Nanobody swaps against a WG repeat-containing protein

The target was a WG repeat-containing protein from Flavobacteriia.

Target sequence: MKKYLLLLLLSVSLNGMAQEKNHYKKVFNYGEYKTDWALVQNITGTYGFINKEGKEVVPAIYLKIYPFETHKNKKYALIKNVAGAYGFIDENGQEAVKAIYWKKEEATQQLTMLTKK

Starting nanobody, numbered sequentially along the chain: EVQLVESGGGLVQAGGSLRLSCAASGFTDSSEYEYWYRQAPGKQRVVVASIADDNDKAYSNSVKGRFTISRDNAKNTVYLQMNSLKPEDTAVYYCARIQRVGNTYIAHWGQGTQVTVSS

All structures and binding changes described here were computed, not measured.

1. The swap S50M in CDR2 made the nanobody less likely to bind, by the model. Its serine had rested against target I100 and hydrogen-bonded to that residue's backbone. Methionine is longer and lacks the hydroxyl, which may have mattered, but the variant could not be placed reliably. The starting design remained the running best.

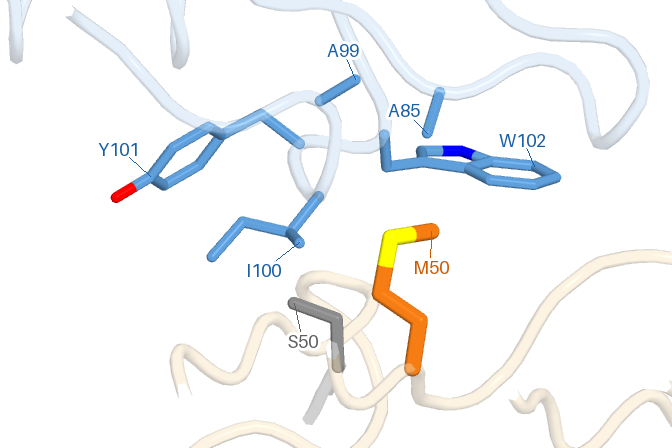
S50M near target A85, A99, I100, Y101 and W102, with the old side chain gray, the new one orange and target residues blue. Dashes in these pictures mark polar contacts in a single prediction; the text counts only contacts that most of the models share.

2. Together, D53S and K57T in CDR2 and I106V in CDR3 left predicted affinity about the same. Binder position 53 lost its salt bridge to target K98, but binder D54 formed one instead, and binder Y33 gained a hydrogen bond to the target A99 backbone, plausibly offsetting the loss. Positions 57 and 106 still only grazed the target. The swaps were not kept.

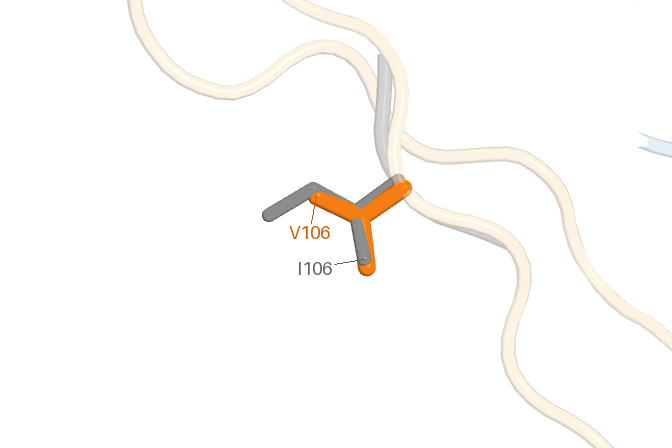
I106V, with no target residue close enough to be drawn.

3. With Y33G in CDR1 and I98L and Y105N in CDR3, the modelled interaction was about as strong as before. Glycine gave up the tyrosine's hydrogen bond to target E95 and its packing on K98, A99 and I100, while both CDR3 positions kept their partners. The pose shifted, and binder Y35, A52 and D54 met target W102, I100 and K98, respectively, perhaps compensating. The running best was unchanged.

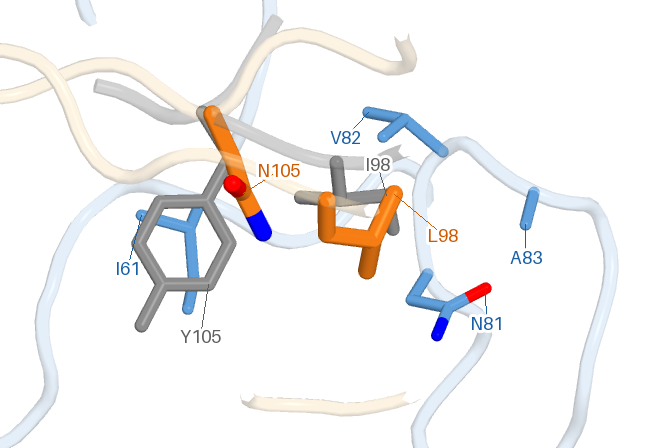
I98L and Y105N with target I61, N81, V82 and A83.

4. S50W was predicted to destabilize the complex and was dropped. No dependable pose emerged. As with methionine, a bulky side chain may have fitted poorly where serine had bonded to the target I100 backbone.

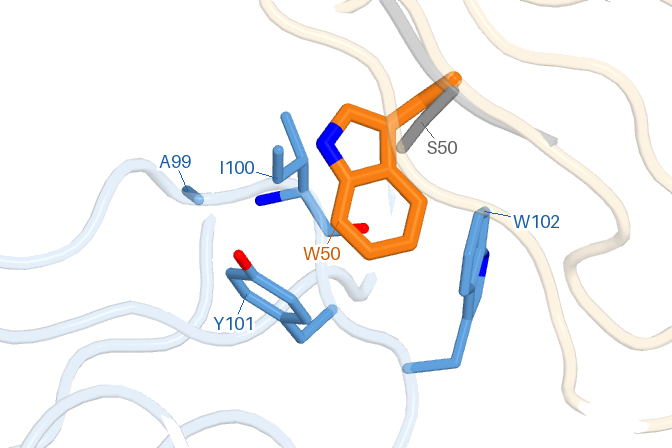
S50W laid onto the earlier design's pose, near target A99, I100, Y101 and W102.

5. Y105W in CDR3 gave higher predicted affinity and became the running best. Both rings lay against target I61, and the broader indole may have covered this hydrophobic side chain better. Elsewhere, binder D54 gained contact with target K98, and the binder N103 backbone hydrogen-bonded to target N42.

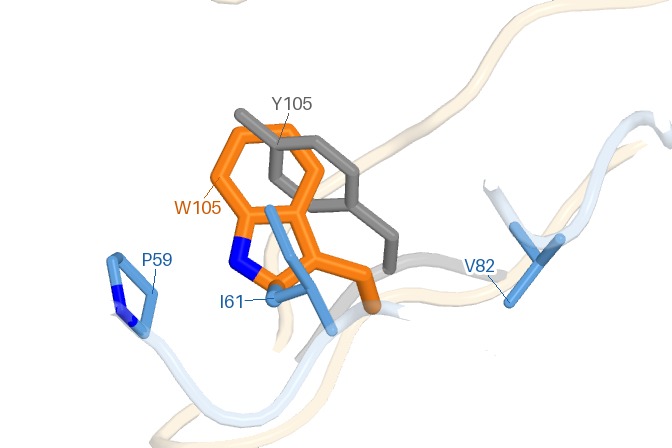
Y105W with target P59, I61 and V82.

6. Combining S50I and Y59M in CDR2 with I98E in CDR3 strengthened the modelled interaction, and all were carried forward. In a shifted pose, binder I50 traded serine's bond to target I100 for nonpolar contact with A83 and W102. The binder M59 backbone gained a hydrogen bond to target W102, and binder position 98 moved from target V82 and A83 to I61. These gains apparently outweighed the costs: binder Y35 lost its bond to target N81, binder Y33 left target K98 and I100, and binder E32, now touching target I61, approached the similarly charged target E95. No single swap could be credited.

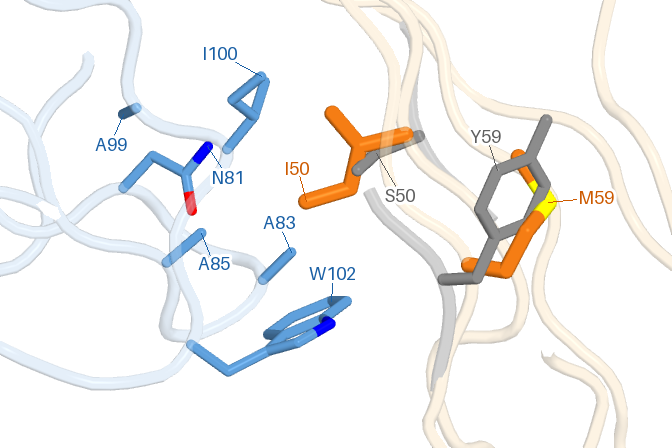
S50I and Y59M, with the old binder laid onto the new pose, near target A83, I100 and W102.

7. A variant with E32K and Y33N in CDR1 and D53P in CDR2 was far less likely to bind, by the model, and was discarded without a reliable pose. Lysine might have relieved the repulsion from target E95. However, the variant also removed the tyrosine that engaged target E95 and A99 and the aspartate that paired with target K98, while proline may have strained the loop.

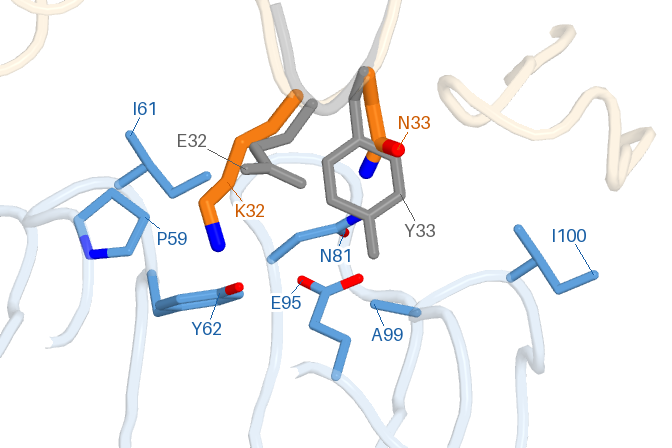
Y33N and E32K laid onto the earlier design's pose, near target I61, E95 and A99.

8. Predicted affinity rose with K57T in CDR2 plus V101S and I106L in CDR3, making this the running best. Binder position 57 still only brushed target I100, position 101 had no lasting contact, and L106 just reached target T44. These contacts did not explain the gain.

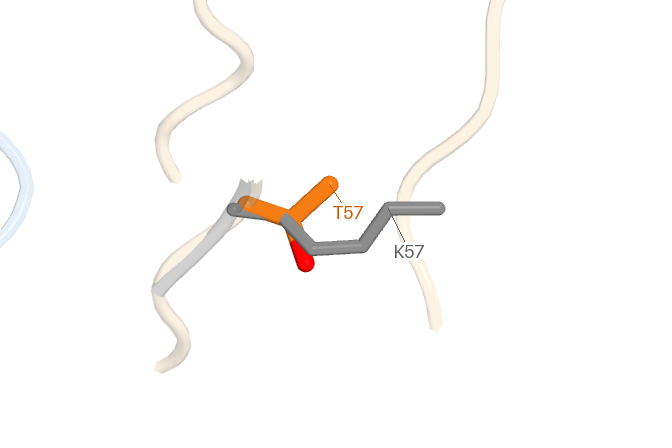
K57T, with no target residue near enough to be drawn.

9. T104R in CDR3 made the modelled interaction much weaker, so threonine stayed. It had nestled against target H23 and I43, whereas arginine kept only H23, and the neighbouring binder W105 lost its backbone hydrogen bond to target N42. The long, charged side chain probably unsettled this stretch of the loop.

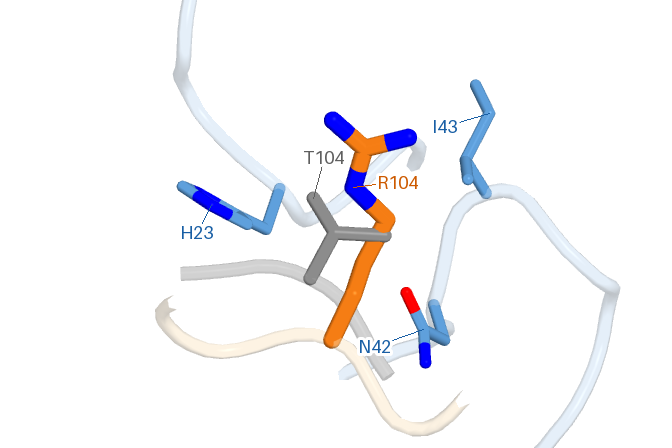
T104R with target H23, N42 and I43.

10. Y33F, D56E and W105A, one in each CDR, were predicted to destabilize the complex greatly and were rejected. Binder W105 had by now spread across target P59, A60 and I61 and hydrogen-bonded to E56, which alanine's methyl group could not reproduce. Phenylalanine lacked the hydroxyl for bonding to target E95, and binder D56 had touched target I100. With no trustworthy pose and several swaps, the cause remained unresolved.

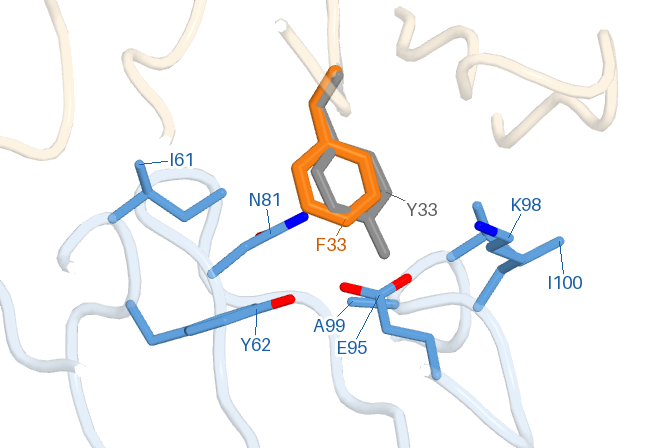
Y33F laid onto the earlier design's pose, near target E95, K98, A99 and I100.

11. With Y33R and Y35F in CDR1 and D53G in CDR2, predicted affinity was far lower, and the running best stood. The old residues had engaged target E95 and A99, V82 and A83, and K98, respectively. The variant had no convincing placement, though adding a positive charge and removing a negative one near target K98 may have contributed.

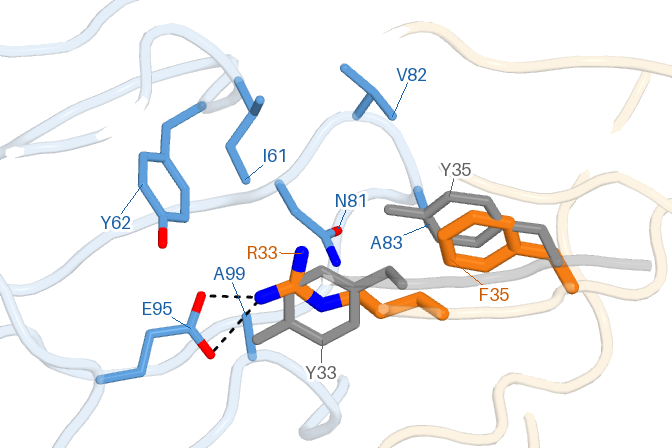
Y33R and Y35F with target V82, A83, E95 and A99.

12. I50L in CDR2 weakened the modelled interaction and was not kept. Leucine still touched target W102 but exchanged A83 for I100, and the binder W105 backbone gained a hydrogen bond to target T44. Because leucine and isoleucine differ in branching rather than size, the result suggested that shape mattered here as well as hydrophobicity.

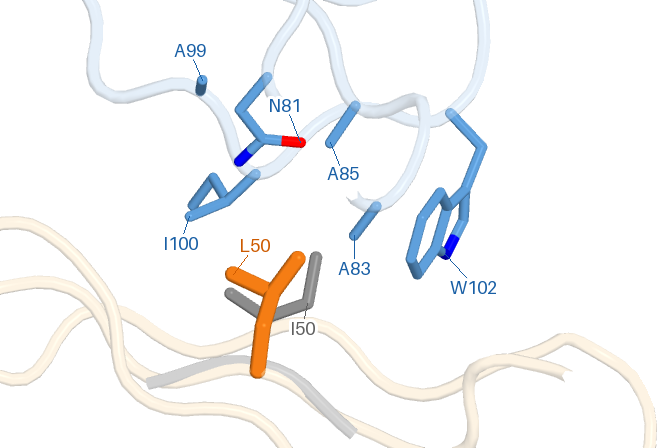
I50L with target A83, I100 and W102.

13. A107L in CDR3 was predicted to stabilize the complex and joined the running best. Alanine had made no persistent contact, while leucine just reached target V82. Extra nonpolar contact may have helped, although so light a touch was only a partial explanation.

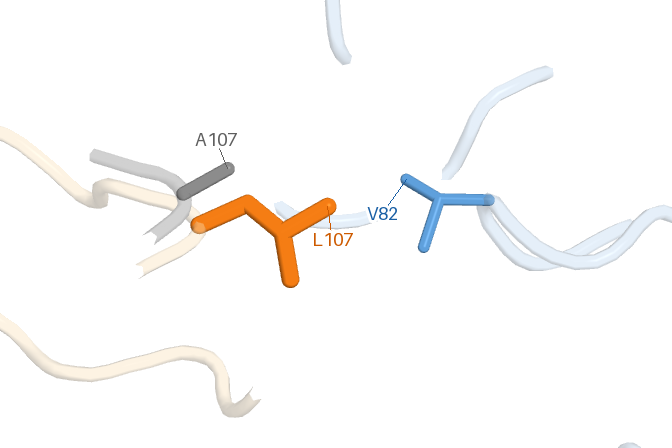
A107L beside target V82.

14. E32S and Y35W in CDR1, with R100L in CDR3, made binding far less likely, by the model, and were dropped. No pose could be trusted. Leucine could not replace the salt bridge from binder R100 to target E56, and tryptophan may have crowded target V82 and A83. Any benefit from removing the negative charge near target E95 was apparently outweighed.

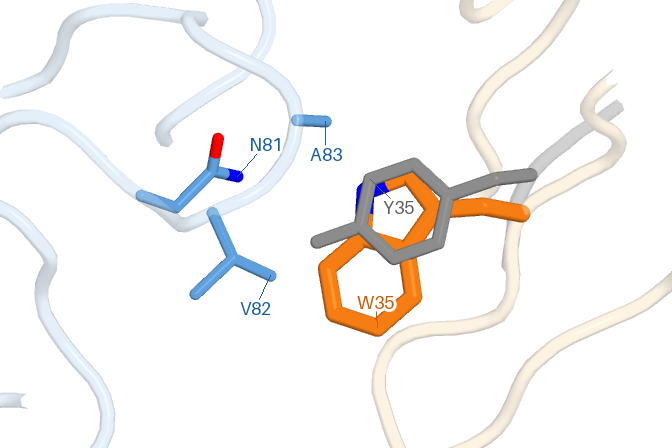
Y35W with target N81, V82 and A83.

15. The reversion W105Y lowered predicted affinity, so tryptophan was retained. Tyrosine preserved the backbone bond to target N42 and the packing on P59 and I61, but it lost A60 and touched E56 without a hydrogen bond. In agreement with variant 5, the indole seemed the better fit, here offering both breadth and a well-placed NH donor.

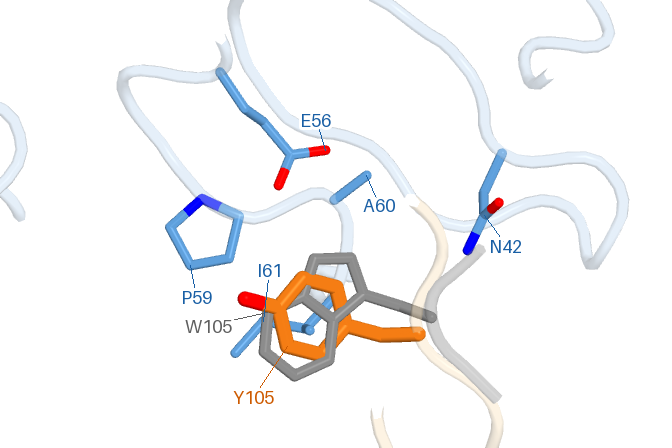
W105Y with target N42, E56, P59, A60 and I61.

16. After Y33L in CDR1, the modelled interaction was much weaker, and the swap was discarded. Tyrosine had packed against target E95 and A99 and hydrogen-bonded to both, the latter through the target backbone. Leucine offered neither ring nor hydroxyl and yielded no reliable pose. Since glycine had been tolerated in variant 3, the need for tyrosine probably depended on the pose and surrounding sequence.

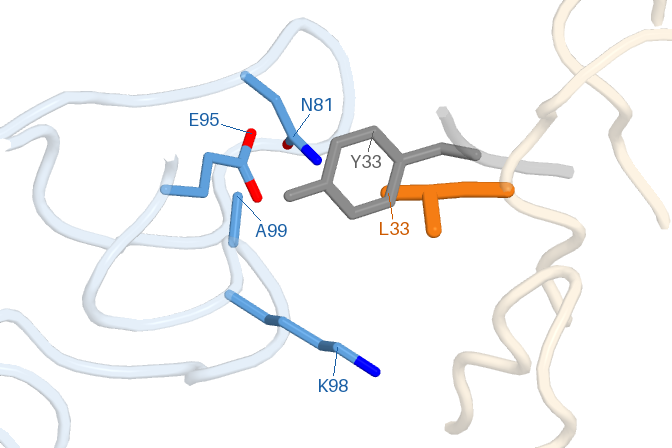
Y33L with target N81, E95, K98 and A99.

17. A58S in CDR2, with R100E and N103D in CDR3, was predicted to destabilize the complex, and none was kept. Binder S58 added hydrogen bonds to target W102 and the I100 backbone, and binder I50 gained contact with target I100. However, binder E100 put a like charge beside target E56 in place of a salt bridge, and binder position 103 lost its backbone bond to target H23. The CDR3 losses plausibly outweighed the gains.

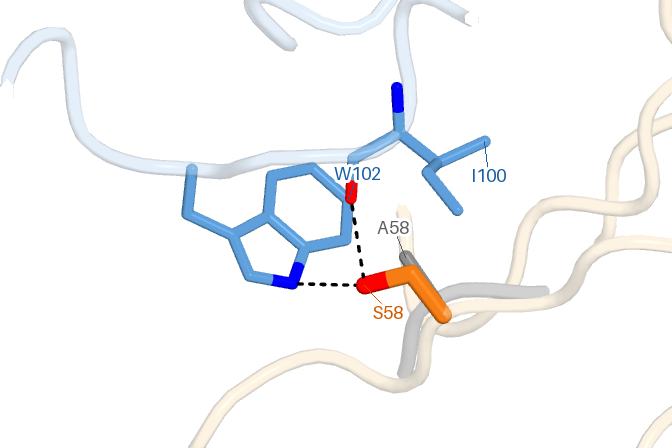
A58S with target I100 and W102.

18. S30P, A52S and Q99G, one in each CDR, made the nanobody more likely to bind, by the model, and were kept. Binder position 52 lay against target K98 before and after, while positions 30 and 99 made no lasting contact. The contacts offered no explanation, though proline and glycine may have altered loop conformation.

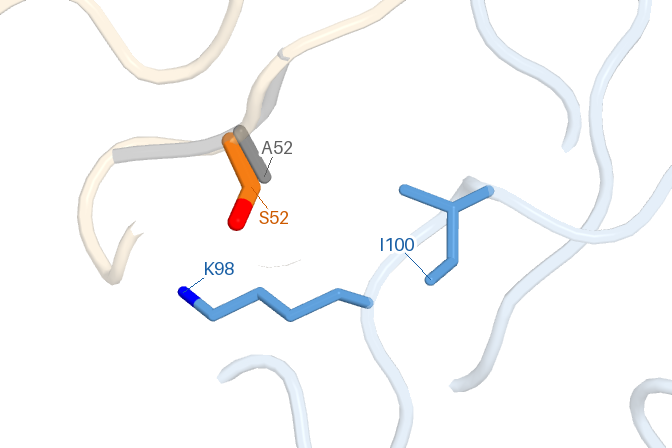
A52S with target K98 and I100.

Variant 18 was the best overall, with far higher predicted affinity than the start and a confidently modelled interface. It carried S30P, S50I, A52S, K57T, Y59M, I98E, Q99G, V101S, Y105W, I106L and A107L.

Final sequence: EVQLVESGGGLVQAGGSLRLSCAASGFTDPSEYEYWYRQAPGKQRVVVAIISDDNDTAMSNSVKGRFTISRDNAKNTVYLQMNSLKPEDTAVYYCAREGRSGNTWLLHWGQGTQVTVSS

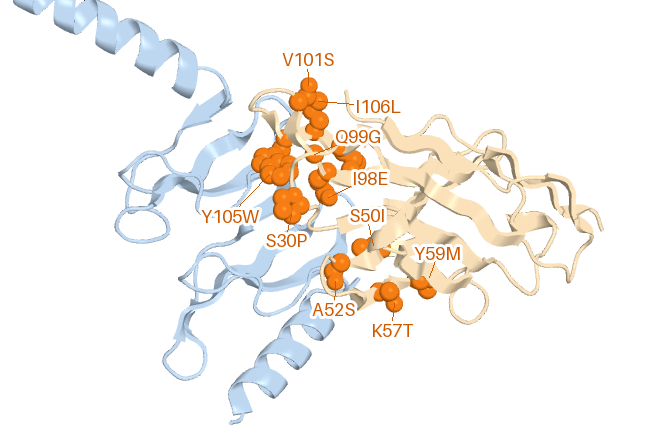
The whole final complex, with the target pale blue, the binder pale orange and side chains that differ from the start as orange spheres.

In CDR3, the predictions favored tryptophan at binder position 105, covering target P59, A60 and I61 and bonding to E56, beside a compact threonine at binder position 104 against target I43. In the final pose they also favored tyrosine at binder position 33 for target E95 and A99, and isoleucine at binder position 50 for target A83 and W102. Binder R100 and D53 supplied opposite charges to target E56 and K98, and binder Y35 covered target V82 and A83, although these positions were only changed alongside others.

The predictions argued against arginine at binder position 104, leucine at 33 or 50, a return to tyrosine at 105, and, in the starting design, methionine or tryptophan at 50. With less certainty, they also disfavored removing or reversing the positive charge facing target E56.